Side-chain replacements in a nanobody against a YbaB/EbfC family protein

The chemical problem at this site was a largely helical surface on which leucine and methionine lay among glutamates, arginines and glutamines. A binder had to cover the nonpolar groups without depriving their polar neighbours of water or another partner. The target was a YbaB/EbfC family DNA-binding protein from Streptosporangiales, and the binder was a 116-residue nanobody. All structures and outcomes here were computed, and none was tested experimentally.

Target sequence: MFGPEIDPANISERELDEAARQGERMLAWLESAQEELRAVVGTGEGPSGHVRVTVDADGRVLDVRYDQRALRLGGQDLAEETLAAVRAAAADGRRRTHDLMREAVPGYDPDRTQAELERLLGSERA

Starting nanobody, numbered sequentially rather than by an antibody scheme: QVQLQESGGGLVQAGGSLRLSCVASGRSVSSDIMVWFRQAPGKERKFVAAILPGLQWYAESVKGRFTISRDNAKNTVHLQMNSLKPEDTAVYYCHSLDLSTRAQYWGKGTQVTVSS

Backbone model:
Amino acid sequence: MFGPEIDPANISERELDEAARQGERMLAWLESAQEELRAVVGTGEGPSGHVRVTVDADGRVLDVRYDQRALRLGGQDLAEETLAAVRAAAADGRRRTHDLMREAVPGYDPDRTQAELERLLGSERA
Amino acid sequence: QVQLQESGGGLVQAGGSLRLSCVASGRSVSSDIMVWFRQAPGKERKFVAAILPGLQWYAESVKGRFTISRDNAKNTVHLQMNSLKPEDTAVYYCHSLDLSTRAQYWGKGTQVTVSS
């Protein structure tokens, strides 16, 4: 406990500088990785497996496939199955994007990244 | 040349919903970080939500109530605002960050007023 006296302002500035540098590394990676990020495709199925959906990186539906058994569902059951498949596909796409981020940006943490963006973007004025 | 135009603001009762839109013109914003900020009277402009392909971020105060989304075919970003509270009353600004040049563009804002 009796190490050198710590200047709280210096510790705070160092922590802020480190966080800002991490945010900049992420922005630079995002710039360089735009084609890879855009190429992400998410895939999902409904709980029974009768509906399969694929979505692009923005969650826009690219394809919906029904198997033979899906066509025997009642309309509401089919709609619920399809909605679940769409949600699953979107979640899969988000997971794949986060996996890319974890491999490319050391220390990537979605919550910490949000805080860095808030600082970087909130400090800029028009 | 580059312009961001917000729409969808208005007066709504607490608990209600609004959908904001931001249409970009002059360049494609499909590769930008698109952001919503808000500014209440007499306060600093604050971050609300941001979007990039596959990535969305929200301020803690709006998580679970607001959803940001993007329609690249229309060069548009939306903010779906549900379960609105009087504290959400503000001018909402659309913002884009060009990742290659770091240039930033701002819209003129749209007023959201939530009455109790």
């Amino acid at each position: 406990m009796f190490g050198p006296e710590i200047d709280p302002a210096n510790i705070s500035e160092r922590e802020l500088d480190e966080a800002a540098r991490q945010g900049e590394r992420m922005l630079a990676w995002l710039e360089s990785a735009q084609e890879e990020l855009r190429a992400v495709v998410g895939t999902g199925e409904g709980p029974s497996g009768h509906v399969r959906v694929t979505v692009d990186a923005d969650g826009r539906v690219l394809d919906v496939r029904y198997d033979q058994r899906a066509l025997r569902l009642g309309g509401q059951d089919l709609a619920e199955e399809t909605l679940a498949a769409v949600r699953a596909a979107a979640a899969d796409g988000r997971r794949r994007t986060h996996d890319l981020m974890r491999e490319a940006v050391p220390g990537y943490d979605p919550d910490r990244t949000q805080a860095e963006l808030e600082r970087l973007l909130g400090s800029e004025r028009a | 040349q580059v312009q961001l135009q917000e729409s969808g603001g208005g007066l709504v009762q607490a608990g209600g919903s609004l959908r904001l839109s931001c249409v970009a013109s002059g360049r494609s914003v499909s590769s930008d970080i698109m952001v919503w900020f808000r500014q209440a009277p007499g306060k600093e402009r604050k971050f609300v939500a941001a979007i990039l392909p596959g990535l969305q971020w929200y301020a803690e105060s709006v998580k679970g109530r607001f959803t940001i989304s993007r329609d690249n075919a229309k060069n548009t970003v939306h903010l779906q605002m549900n379960s609105l509270k009087p504290e959400d009353t503000a001018v909402y600004y659309c913002h884009s960050l060009d990742l290659s040049t770091r240039a930033q563009y701002w819209g003129k804002g749209t007023q959201v007023t939530v009455s109790s």

In the first step, the S31W+G54N+W57Y variant was predicted to bind far more weakly than the starting design. Binder S31, in CDR1, had hydrogen-bonded to target Q34 and R38. In CDR2, G54 had made a backbone hydrogen bond with target A57, and W57 had covered target T113, Q114 and L117. The variant had no reliable placement, and blame could not be apportioned.

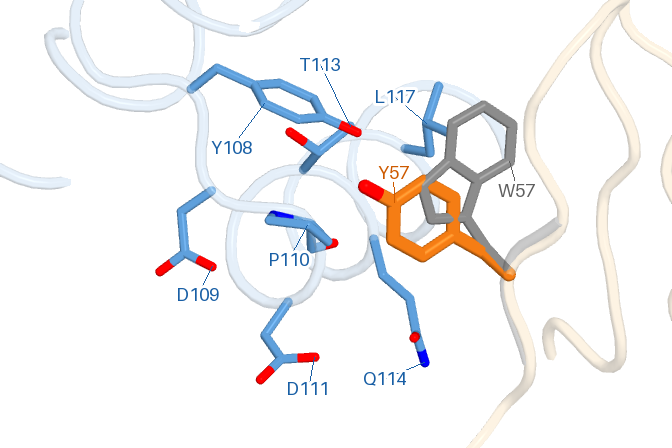
W57Y laid onto the earlier pose near target T113, Q114 and L117, with the old side chain gray, the new one orange and target residues blue. Only one of the repeated predictions is pictured each time, with dashes for its possible hydrogen bonds; only those that persist from model to model count as bonds in the text.

The next step made Q104R in CDR3, and predicted binding improved. The glutamine had lacked a steady partner. Arginine, longer and positively charged, formed a salt bridge with target E124, lay against L121 and hydrogen-bonded to the target backbone at L120 and L121, which probably explained the gain. Q104R was carried forward.

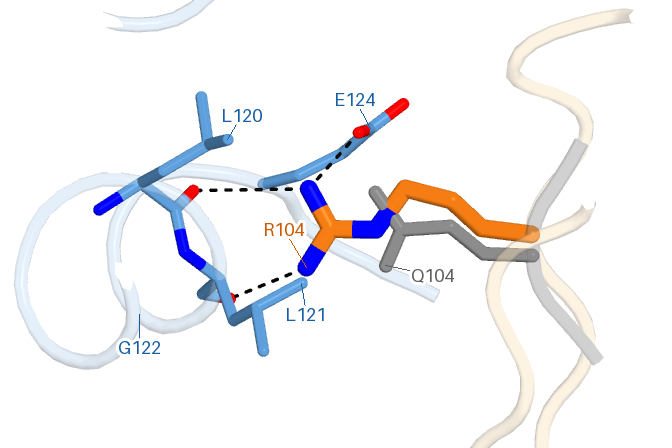
Q104R beside target L120, L121 and E124.

Scored L99V in CDR3. Predicted verdict: a large loss. Valine still touched target L27, L30 and E31 but no longer reached Q34. Binder S31 also lost a hydrogen bond to target Q34, and binder L55 left target L37, suggesting that the shorter side chain unsettled neighbouring loops.

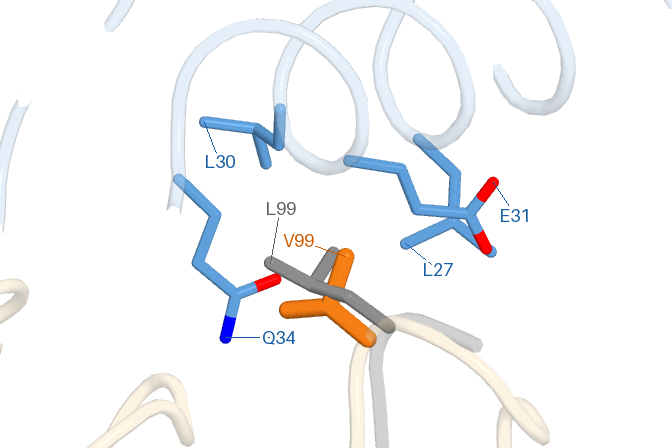
L99V beside target L27, L30, E31 and Q34.

Compared with the best design so far, L52V+L99Y was predicted to bind far worse. Binder L52 in CDR2 and L99 had both rested on target L30. Shrinking one while enlarging the other may have spoiled that shared fit, but no trustworthy complex emerged to show it.

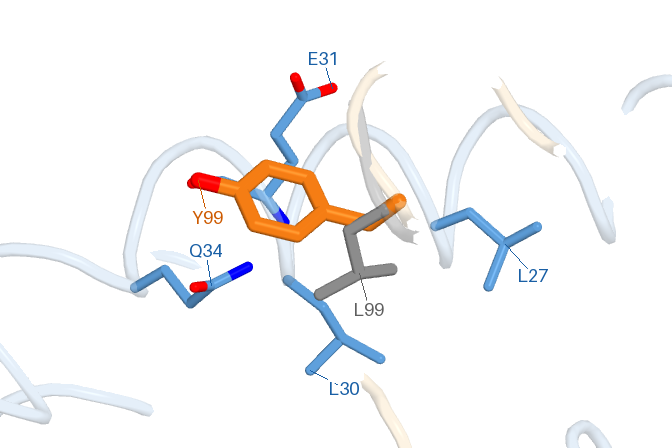
L99Y laid onto the earlier pose near target L27, L30, E31 and Q34.

The CDR2 change L52Y+P53V+W57I seemed to help predicted binding. Where leucine had touched only target L30, Y52 lay against target L30, Q34 and L37 and hydrogen-bonded to Q34 and the L30 backbone. A ring tipped with a hydroxyl plausibly suited this mixed patch. Binder V53 added target L37 to the proline's contact with R38, while the smaller I57 kept target T113 and Q114 and gave up L117, which binder F47 now reached. All three replacements were kept, with their individual contributions unresolved.

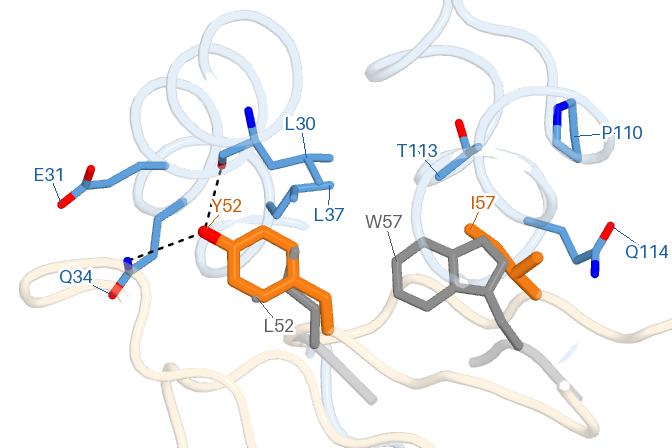
L52Y and W57I with target L30, Q34, L37, T113 and Q114.

In the S31P+G54N+Y58S variant, modelled binding was far weaker than in the best design so far, with no dependable pose. Proline removed the hydroxyl of binder S31, a hydrogen-bond partner of target Q34 and R38. Binder G54 had only grazed target A57 and T97, as binder Y58 had target Q114, so their old contacts explained little.

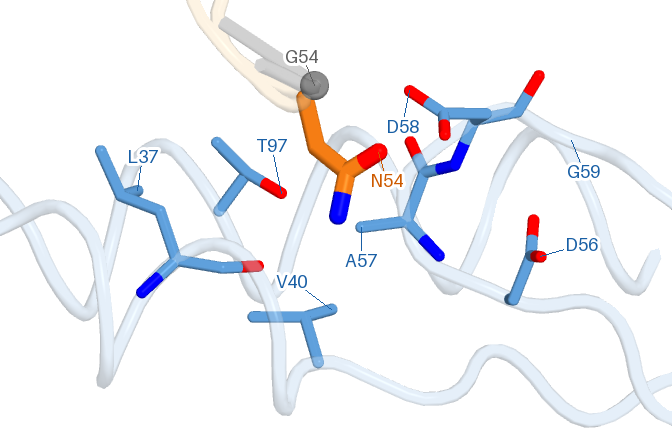
G54N laid onto the earlier pose near target V40, A57 and T97.

The binder then received S31E+V35D+R104H, and predicted binding declined steeply. Besides altering the hydrogen-bonding serine, this put a carboxylate at CDR1 position 35, near nonpolar target L121, and removed the arginine resting on that leucine. Any of these could have been costly, and the variant could not be placed reliably.

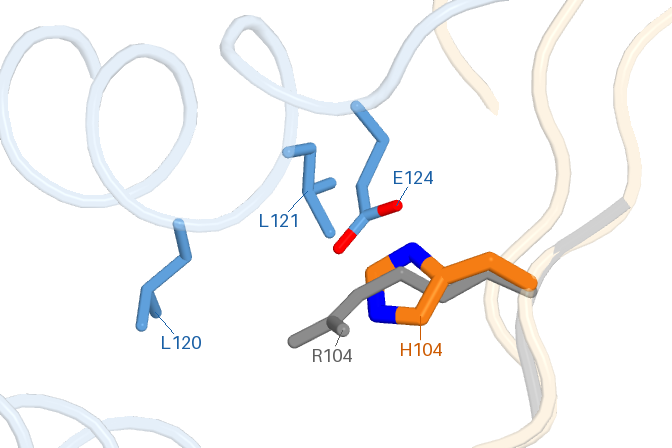
R104H laid onto the earlier pose near target L120, L121 and E124.

Scored I57F. Predicted verdict: roughly neutral. The ring retained target T113 and Q114 and reached L117, but binder F47 lost its contact with target L117 and its backbone hydrogen bond to target E118. The exchange apparently cancelled out, and I57 stayed.

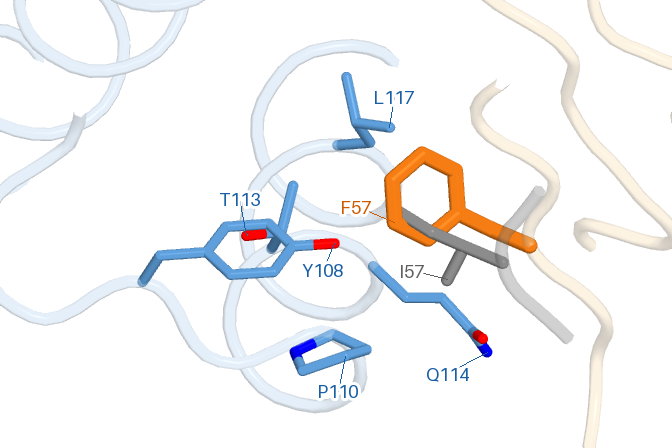
I57F beside target T113, Q114 and L117.

Against the best design so far, the computed binding of L99D was judged far worse. The leucine's packing with target L27, L30 and E31 disappeared, and the nanobody took a different pose, with the aspartate bonded to target Q34 and R38. The new salt bridge to R38 apparently could not repay the lost nonpolar contact.

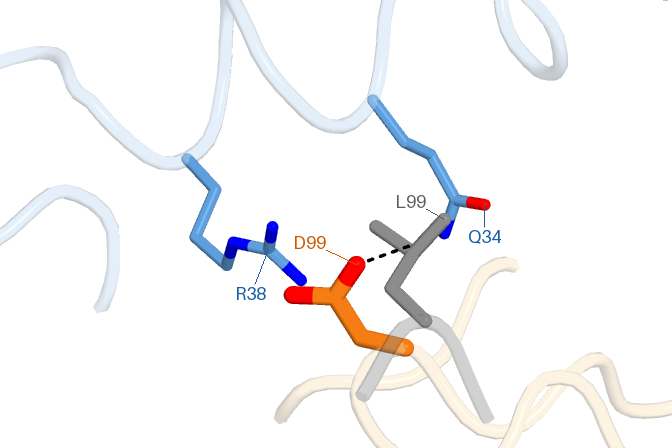
L99D near target Q34 and R38, with the old binder laid onto the new pose.

The L55F replacement in CDR2 seemed to hurt predicted binding badly. Leucine had nestled against target T97 and M101, whereas phenylalanine gave no credible complex. Since both are hydrophobic, the ring's size or flat shape was the likely problem.

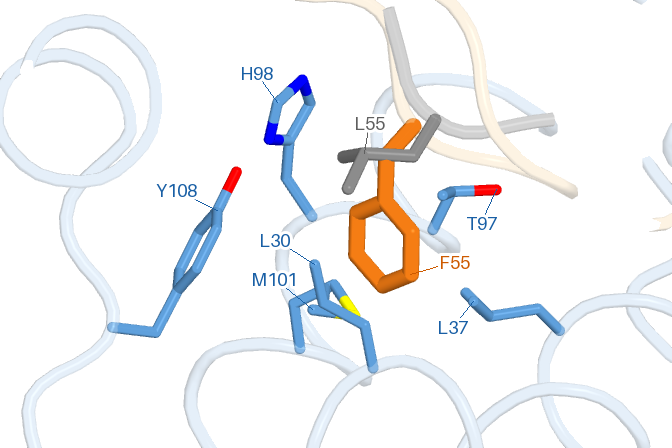
L55F laid onto the earlier pose near target T97, H98 and M101.

In the G54Y+L55Y variant, binding was expected to be far weaker than in the best design so far. Two large rings replaced a glycine close to target A57 and T97 and a leucine against target T97 and M101. Crowding was plausible, though the pose was too uncertain to confirm it.

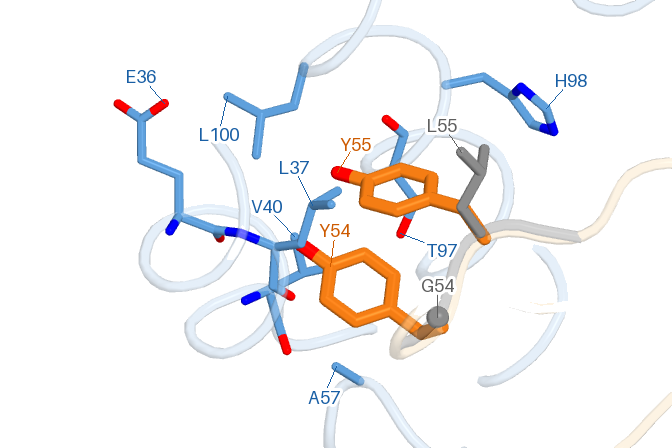
G54Y+L55Y laid onto the earlier pose near target L37, V40, A57 and T97.

The following step made Y52L+R102S, and the predicted outcome was a large decline, without a reliable pose. The replacements removed both the hydrogen-bonding tyrosine and a CDR3 arginine that had paired with target E24 and E31 while leaning on L27. Either loss could have mattered.

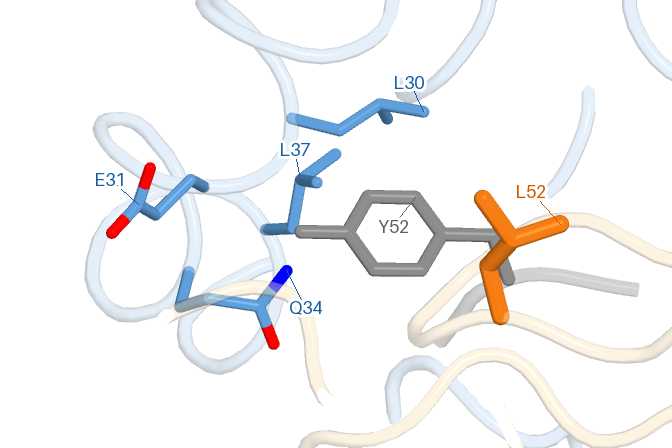
Y52L with target L30, Q34 and L37.

Scored G54A+Y58F in CDR2. Predicted verdict: a gain. Glycine had only brushed the surface, but alanine fitted against target V40, A57 and T97. Binder F58 had no steady contact, where tyrosine had skimmed target Q114, and binder F37 gained contact with target E118. The contacts suggested that a methyl group filled a small hollow, although G54A was not tried alone. Both replacements were carried forward.

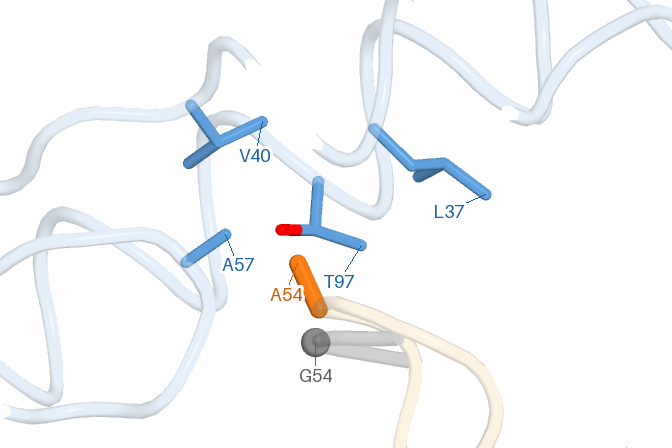
G54A beside target V40, A57 and T97.

Set against the best design so far, S31Y+L55F was judged far worse in computed binding and had no convincing placement. It replaced the serine bonded to target R38 and the leucine on target T97 and M101. L55F had already been damaging alone, so little could be learned about S31Y.

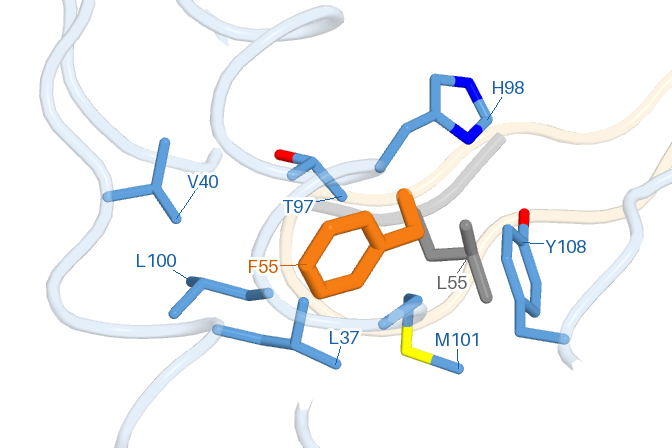
L55F laid onto the earlier pose near target L37, T97 and M101.

The Y52L+A54G change appeared to hurt modelled binding greatly. Binder position 52 lost its hydrogen bonds and touched only target L30, while position 54 lost target V40 and made only glancing contacts. Binder I33 and F47 also left target L117, although binder I57 gained it. This supported the value of Y52 and A54 together without separating them.

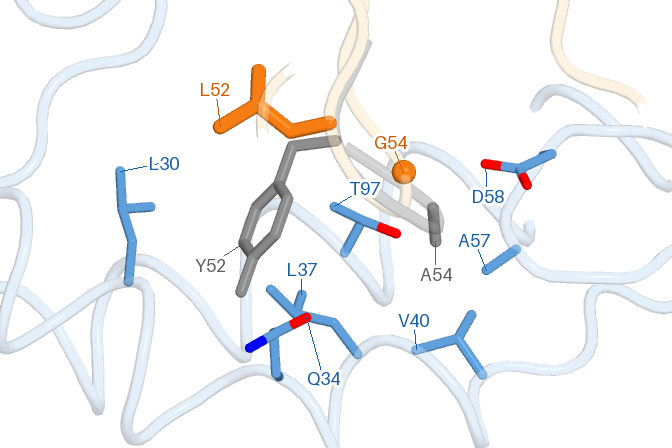
Y52L+A54G with target L30, Q34, L37, V40, A57 and T97.

In the S30P+L97Q+S100Q variant, predicted binding was far weaker than in the best design so far. Binder L97 in CDR3 had spanned target L27 and L121, whereas binder S30 and S100 had scarcely met target R38 and E31, respectively. A polar amide between two leucines was one suspect and a proline-stiffened CDR1 another, but no reliable structure distinguished them.

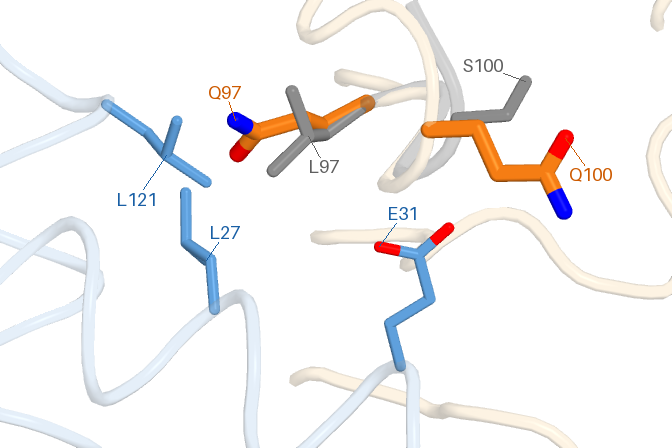
L97Q and S100Q laid onto the earlier pose near target L27, E31 and L121.

The best design overall carried L52Y+P53V+G54A+W57I+Y58F+Q104R and was predicted to bind far better than the start, with a confidently modelled interface.

Final sequence: QVQLQESGGGLVQAGGSLRLSCVASGRSVSSDIMVWFRQAPGKERKFVAAIYVALQIFAESVKGRFTISRDNAKNTVHLQMNSLKPEDTAVYYCHSLDLSTRARYWGKGTQVTVSS

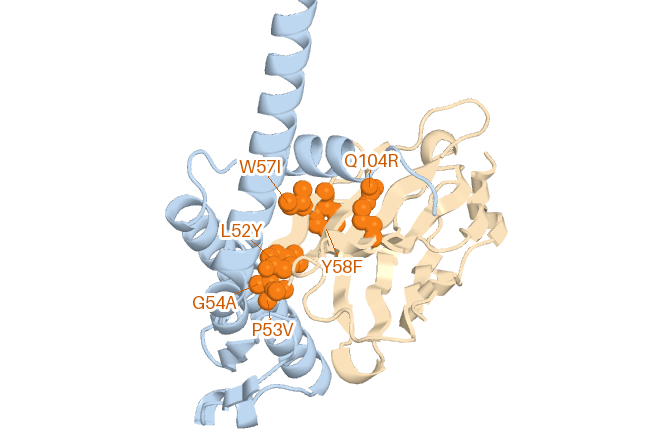
The whole final complex, with the target pale blue, the binder pale orange and side chains that differ from the start as orange spheres.

For this target, the predictions favored closely fitted nonpolar side chains: binder L55 against target T97 and M101, binder L99 against target L27 and L30, and probably binder L97 between target L27 and L121. In CDR2 they favored, in combination, a tyrosine at 52 that both packed and hydrogen-bonded, valine at 53 and a small alanine at 54. Position 57 accepted isoleucine or phenylalanine about equally. Binder framework residues F37 and F47 covered the target's C-terminal helix around E118.

Around this core, the predictions favored binder R104 near target E124 and the adjacent backbone. The best design also retained binder R102 against target E24 and E31, and binder S31 against target R38, though neither was varied alone. The clearest things to avoid were an aromatic ring at binder position 55 and a shorter or acidic side chain at 99. Residues larger than alanine at 54 and polar ones at 35 or 97 also looked risky, but only on the evidence of combined replacements.